Mutations in a minibinder against a CinA C-terminal domain-containing protein

The target is a CinA C-terminal domain-containing protein from Actinomycetota.

Target sequence: MSAARVVEALRLAGQTVATAESLTGGLLCAALVDVPGASAVVRGGVVAYAPEVKVDVLGVAADVVAERGTVDRLTAEQMALGARRELGADWAVSTTGVAGPDPSEGKPVGTVFVAVVGPAGSRVIDLHLEGDRRAVREQTVAAALSALVARVEEQNDPAPR

Starting binder sequence: ERLRRLTAEDLERMLEETGGDPTAFYRQARDEFNQIFDDYVRENGYPSPEDRRAWRAQRRLLSRLFLALLERAAR

Here is the predicted structure of the unmutated complex.
């Protein structure tokens, strides 16, 4: 399970992580917390479900939300940067998207952005997921964990020779 | 070490540099605001609770100023 790999990789590196969640509603943070030993590495998370919470709590730029919306690559990145700052973490991962059943902001159900921010920078992943509301939210959690573990392991890979 | 905040002089200068354009002003102020925090953390570690409270208050002020400037421009 990617969550256990995330916790172990972070523990070995002496690093911490925070979450910034919209459509996943806390499921991503819960998946990390389910892992024994998570308290050493998980700083916490923010569920920024309403647009103004993204601005007020996570510091997403007001113009970005006004012009691009809440389901956008830049919004996702700024959510993760905000959580990293607010919780004092080394890493942050964010989720924002359209879980359904209706489209939102002119984007179809299954449109999701995941951002991973770490000491070496940001990575944003565009997802186009299938299934009902629950399936979209659950697939987002899985994708976010996979993206996070890949970045943490990539940065902290043992030195070659 | 204290976390530096943007001064009224800083904000006034940025308004002049951006010609009073609300979006340009806000972007410039926000970028500098975030850079100050990030530089502080790199040099000093995570700021004190007092400094973080002041930092959050200024962030909210910048957002309100942006919205107010947009409202005036739309009239």
């Amino acid at each position: 399970m990617s969550a256990a790999r995330v916790v172990e990789a972070l523990r070995l590196a002496g690093q911490t992580v925070a979450t910034a969640e919209s459509l996943t509603g806390g499921l991503l943070c819960a998946a990390l917390v389910d892992v024994p030993g998570a308290s050493a590495v998980v700083r916490g998370g923010v569920v920024a479900y309403a647009p103004e919470v993204k601005v007020d709590v996570l510091g997403v730029a007001a113009d970005v939300v006004a012009e691009r919306g809440t389901v956008d690559r830049l919004t996702a990145e700024q959510m993760a940067l905000g959580a990293r700052r607010e919780l004092g973490a080394d890493w942050a991962v964010s989720t924002t998207g359209v879980a359904g059943p209706d489209p939102s902001e002119g984007k179809p159900v299954g449109t999701v952005f995941v951002a991973v921010v770490g000491p070496a920078g940001s990575r944003v992943i565009d997802l186009h997921l299938e299934g009902d509301r629950r399936a979209v939210r659950e697939q987002t959690v899985a994708a976010a964990l996979s993206a996070l573990v890949a970045r943490v392991e990539e940065q902290n890979d043992p030195a070659p020779r | 070490e204290r976390l530096r905040r943007l001064t009224a002089e800083d904000l006034e200068r940025m308004l002049e540099e951006t010609g009073g354009d609300p979006t340009a002003f806000y972007r410039q102020a926000r970028d500098e605001f975030n850079q100050i925090f990030d530089d502080y953390v790199r040099e000093n570690g995570y700021p004190s609770p007092e400094d973080r409270r002041a930092w959050r208050a200024q962030r909210r002020l910048l957002s309100r100023l942006f919205l107010a400037l947009l409202e005036r421009a739309a009239r």

All structures and binding outcomes here are predictions, with no experimental measurements behind them.

Design 1 takes the starting binder as its template. With p.Arg30Lys/p.Trp55Phe/p.Arg59Ser, predicted binding comes out far weaker than for the template. In the template, binder Arg30 hydrogen-bonds to target Gln78 and the Gly59 backbone, binder Trp55 rests against target Arg85, and binder Arg59 links the backbone of target Asp56 and Val57 to a salt bridge with Glu86. The variant cannot be placed reliably on the target. Losing two guanidinium groups, each able to donate several hydrogen bonds, is a plausible cause, but the three mutations cannot be separated.

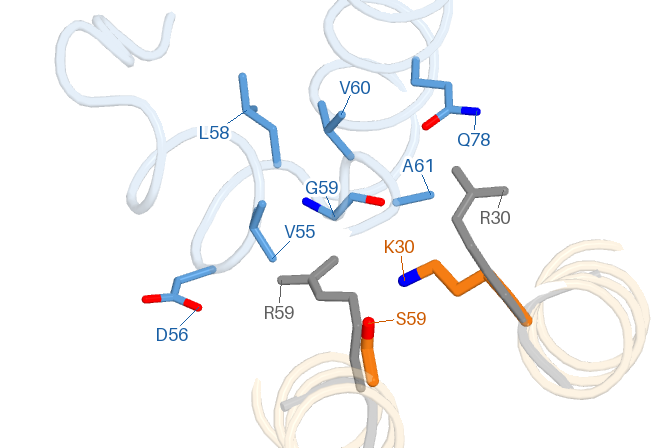
Mutations p.Arg59Ser/p.Arg30Lys are overlaid on the template pose near target Asp56, Gly59 and Gln78, with old side chains gray, new ones orange and target residues blue. Throughout, dashed lines are the polar contacts of just the one model drawn; some don't hold up in repeat predictions, and the text doesn't count them.

Design 2 carries p.Tyr26Phe, and predicted binding goes down sharply. Tyr26, in binder helix 2, lies against target Ala61, Ala62 and Asp63 and hydrogen-bonds to the Ala62 backbone. Phenylalanine keeps the ring but yields no dependable binding mode, which suggests that the hydroxyl helps anchor the helix.

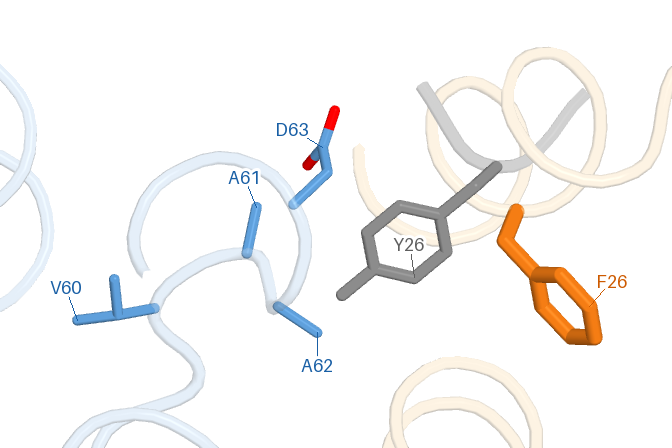
Mutation p.Tyr26Phe is shown with target Ala61, Ala62 and Asp63.

In the model of design 3, p.Arg59Tyr appears to leave the binder much worse at binding the target. Tyrosine at this helix 3 position cannot reproduce the arginine's salt bridge to target Glu86 and has fewer donors to offer the target backbone. These losses may be why no convincing complex emerges.

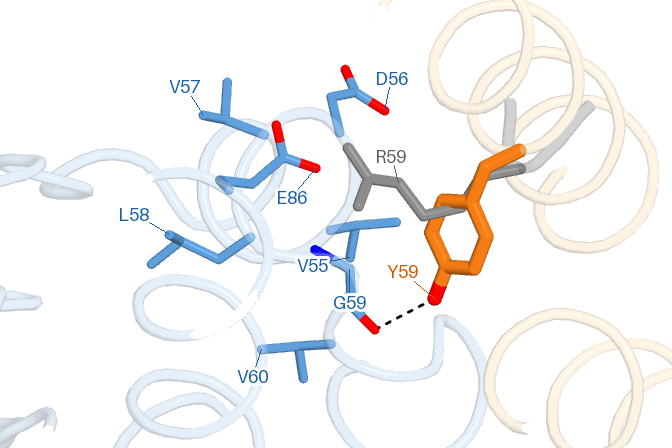
Mutation p.Arg59Tyr is shown with target Asp56, Val57, Gly59 and Glu86.

Design 4, p.Asp38Lys, amounts to a large predicted setback. Asp38, in binder helix 2, forms a salt bridge with target Arg85. Reversing the charge probably turns attraction into repulsion, although the variant's position is too uncertain to show this directly.

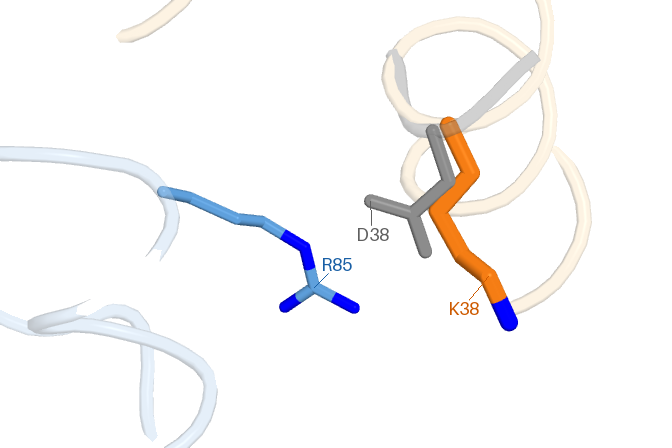
Mutation p.Asp38Lys is overlaid on the template pose beside target Arg85.

As for p.Phe66Tyr/p.Leu67Arg, design 5 is predicted to bind the target more tightly, and it becomes the template. In binder helix 3, Tyr66 sits against target Ala62 and Asp63, as the phenylalanine does. Binder Leu67 has no persistent target contact, whereas Arg67 grazes target Val55, Asp56 and Ala62. Binder Thr23 also comes to rest on target Asp63. More polar side chains may suit this aspartate-bearing surface, but neither mutation can be credited alone.

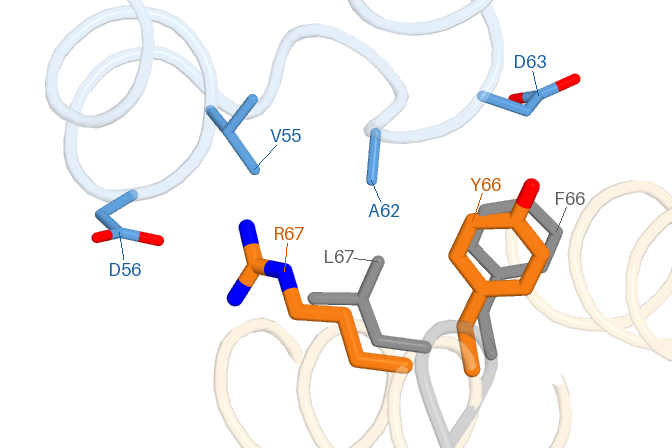
Mutations p.Phe66Tyr/p.Leu67Arg are shown with target Val55, Asp56, Ala62 and Asp63.

When p.Phe33Leu is introduced in design 6, computed binding improves, and the mutation is carried forward. Neither side chain at this helix 2 position makes lasting contact with the target. The gains appear in binder helix 3, where Arg60 now hydrogen-bonds to the backbone of target Asp56 and binder Arg67 forms a salt bridge with the same aspartate. The effect therefore seems indirect, perhaps because the smaller leucine lets the helices settle differently.

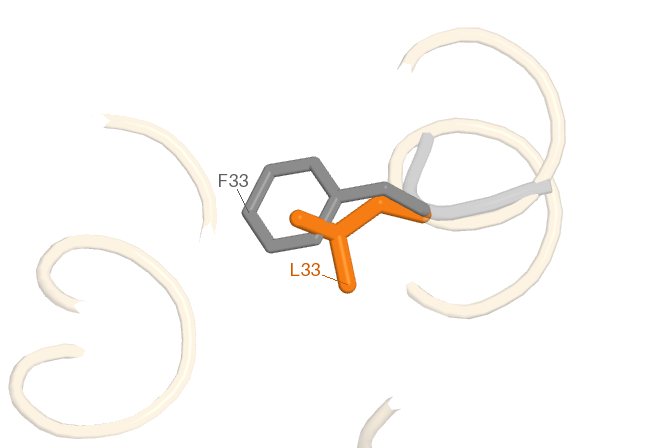
Mutation p.Phe33Leu is shown with no target residue near enough to draw.

With p.Tyr46Trp/p.Ser48Pro/p.Trp55Tyr, design 7 comes out stronger in predicted binding and becomes the template. In the binder loop, Tyr46 hydrogen-bonds to the backbone of target Arg85, Glu86 and Gly88. Its replacement, Trp46, keeps the Arg85 bond and lies across target Glu86, Leu87 and Gly88. Binder position 48 has no stable target contact before or after, and binder Tyr55 only brushes target Arg85 and Glu86, where the tryptophan rests on Arg85. The salt bridge from binder Arg67 is lost. The broad indole may cover the target better and proline may stiffen the loop, but their shares are unresolved.

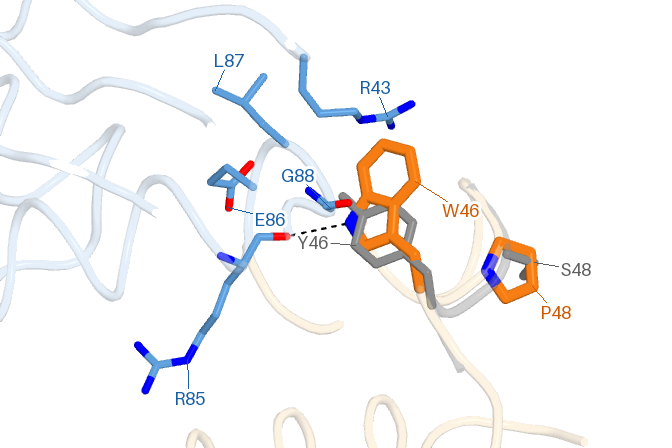
Mutations p.Tyr46Trp/p.Ser48Pro are shown with target Arg85, Glu86, Leu87 and Gly88.

Design 8 carries p.Asp38Tyr/p.Trp46Tyr/p.Tyr55His, and modelled binding goes down steeply. No reliable complex is obtained. Tyrosine at binder position 46 is tolerated in earlier templates, so suspicion falls more on losing the salt bridge from binder Asp38 to target Arg85. That reading agrees with design 4, although the other two mutations may contribute.

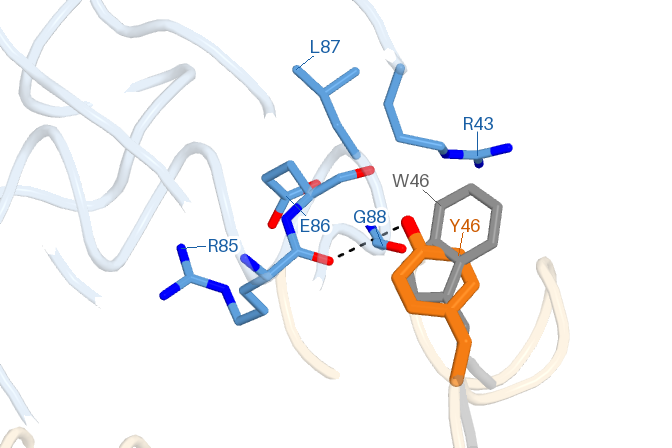
Mutation p.Trp46Tyr is shown with target Arg85, Glu86, Leu87 and Gly88.

In the model of design 9, p.Asn34Trp/p.Arg59Asn appears to leave the binder far worse at binding the target. Binder Asn34 sits against target Arg85, where a tryptophan could be too bulky. Asparagine at binder position 59 lacks the length and charge with which arginine engages target Glu86. Either change could explain why the variant has no well-defined placement.

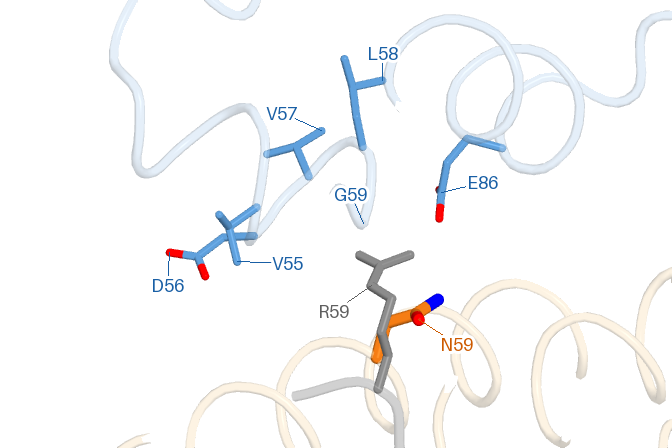
Mutation p.Arg59Asn is shown with target Asp56, Gly59 and Glu86.

Design 10, p.Arg59Leu/p.Arg60Asn, is a major setback in predicted binding. Binder Leu59 still touches target Gly59 but gives up the hydrogen bond to the target Asp56 backbone and the salt bridge to Glu86. Binder Asn60 retains the backbone bond to target Asp56 and also leans on that residue. Farther away, binder Trp46 trades its contacts with target Arg85, Glu86 and Leu87 for Arg84 and Ala89, and binder Arg67 regains its salt bridge. Although the mutations are not separated, the pattern suggests that packing at binder position 59 cannot replace arginine's polar contacts.

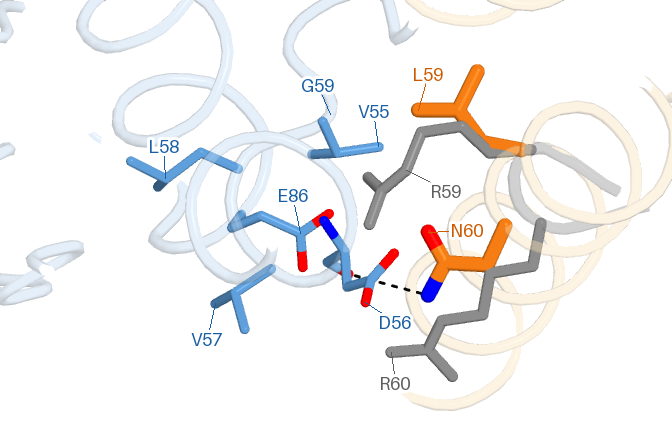
Mutations p.Arg59Leu/p.Arg60Asn are shown with target Asp56, Gly59 and Glu86.

As for p.Arg30Ser, design 11 is expected to bind the target much more loosely. From helix 2, binder Arg30 lies along target Ala61 while bonding to both the Gly59 backbone and Gln78. Serine is probably too short to span these partners, and the variant finds no trustworthy orientation.

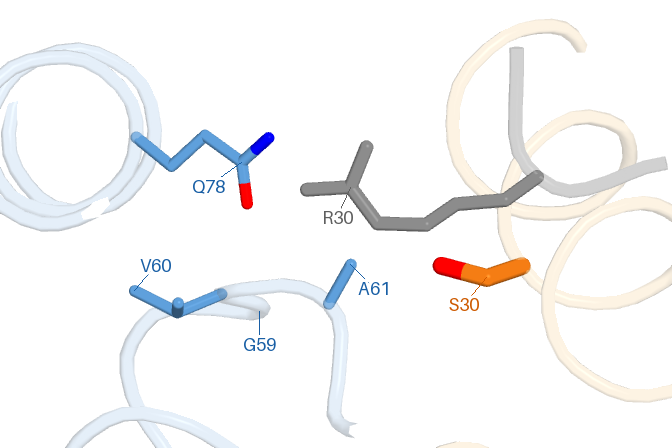
Mutation p.Arg30Ser is shown with target Gly59, Ala61 and Gln78.

When p.Phe37Gly is introduced in design 12, predicted binding declines greatly. Binder Phe37 presses against target Arg85, and with glycine in its place the complex is poorly defined. Aromatic rings are good partners for arginine, whereas glycine offers no side chain and tends to destabilize helices, so both the contact and binder helix 2 may suffer.

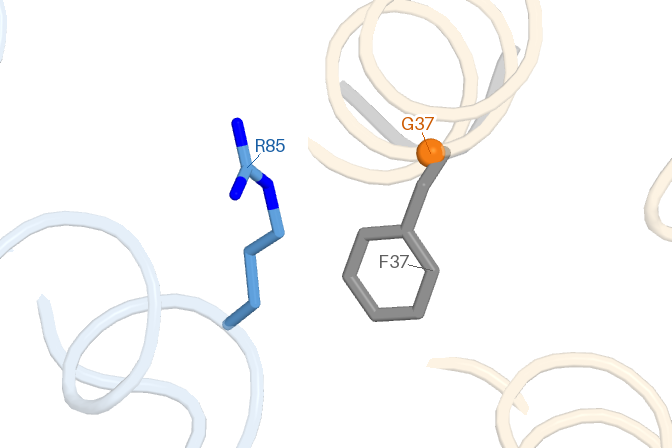
Mutation p.Phe37Gly is overlaid on the template pose beside target Arg85.

With p.Arg27Met/p.Arg30Lys, computed binding for design 13 comes out far weaker than for the template. Methionine cannot form the salt bridge that binder Arg27 makes with target Asp63. Lysine keeps the charge of binder Arg30 but may be unable to bond to target Gly59 and Gln78 at once. The variant cannot be positioned with confidence, and either mutation could be responsible.

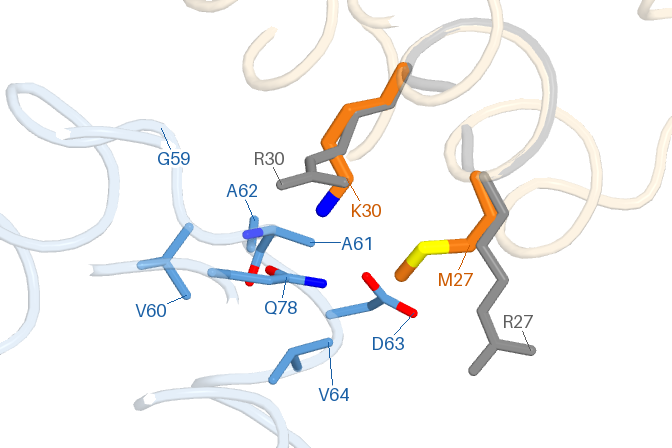
Mutations p.Arg30Lys/p.Arg27Met are overlaid on the template pose near target Gly59, Asp63 and Gln78.

Design 14 carries p.Arg56Lys, and predicted binding goes down. Arg56, in binder helix 3, both rests against target Glu86 and forms a salt bridge with it, while lysine keeps only the salt bridge. Binder Trp46 and Arg59 also lose their contacts with that glutamate. Arginine's shape may thus help hold target Glu86 where several binder residues can reach it.

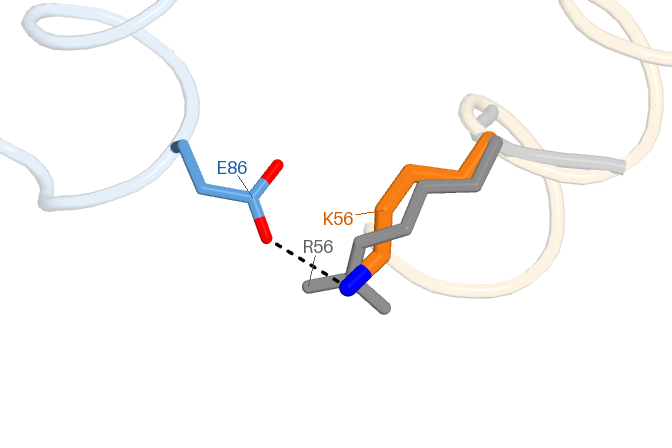
Mutation p.Arg56Lys is shown with target Glu86.

In the model of design 15, p.Phe37Leu/p.Arg67Gly appears to leave the binder much worse at binding the target. No credible binding mode is found. Leucine may be a poor substitute for the aromatic face that binder Phe37 presents to target Arg85, consistent with design 12. Binder Arg67 has no persistent target contact in this template, but glycine there could weaken helix 3, so the cause remains ambiguous.

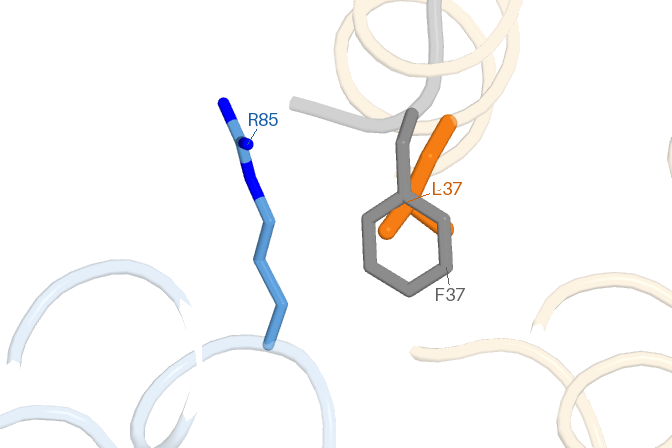
Mutation p.Phe37Leu is shown with target Arg85.

Design 16, p.Tyr26Arg, is a large predicted setback. Arginine could in principle pair with target Asp63, yet the variant has no dependable placement. Together with design 2, this suggests that binder position 26 needs both a ring to lie on target Ala61, Ala62 and Asp63 and a hydroxyl to reach the Ala62 backbone.

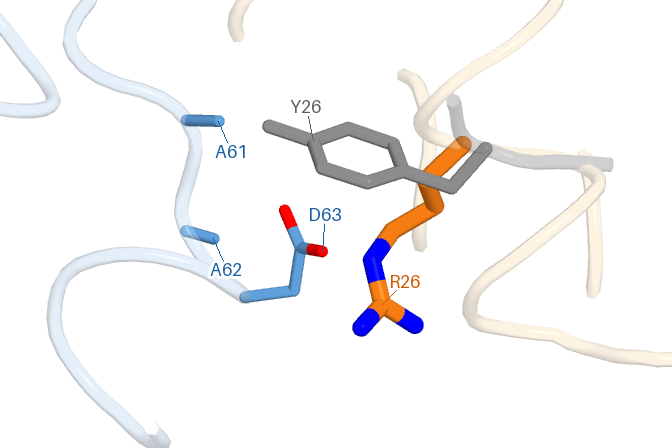
Mutation p.Tyr26Arg is overlaid on the template pose near target Ala61, Ala62 and Asp63.

The best binder overall is design 7, which carries p.Phe33Leu/p.Tyr46Trp/p.Ser48Pro/p.Trp55Tyr/p.Phe66Tyr/p.Leu67Arg. It is predicted to bind far better than the starting binder, and its interface is modelled with confidence.

Final binder sequence: ERLRRLTAEDLERMLEETGGDPTAFYRQARDELNQIFDDYVRENGWPPPEDRRAYRAQRRLLSRLYRALLERAAR

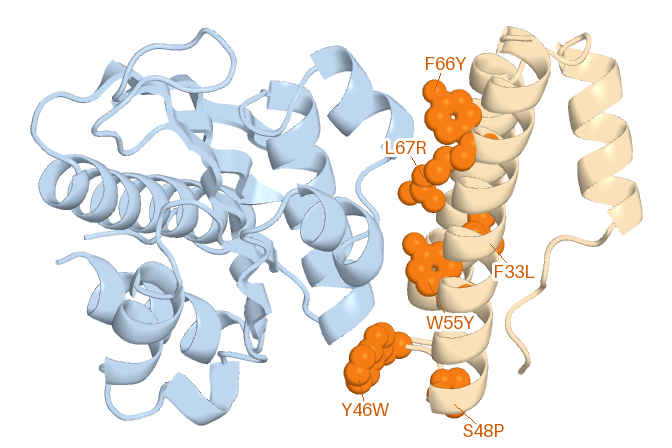
The final complex is shown with the target pale blue, the binder pale orange and the side chains that differ from the start as orange spheres.

The predictions favor a binder that engages two neighboring parts of the target. Along target residues 56 to 63, they favor side chains that bond to exposed backbone: binder Tyr26 to target Ala62, binder Arg30 to target Gly59, and binder Arg59 and Arg60 to target Asp56. Binder Arg27 and Tyr66 add a positive charge and an aromatic ring at target Asp63. In the second part, target Arg85 is met by the binder's aromatic Phe37, acidic Asp38 and compact Asn34, while target Glu86 is held by binder Arg56 and Arg59. Binder Trp46 covers target Glu86 to Gly88.

Leucine is favored over phenylalanine at binder position 33, apparently indirectly, whereas the other retained mutations are supported only as groups. The predictions argue against replacing binder Arg30 or Arg59, reversing the charge of Asp38, or removing the Phe37 ring. They also disfavor the seemingly conservative p.Tyr26Phe and p.Arg56Lys, so keeping only the ring or only the charge appears insufficient at those positions.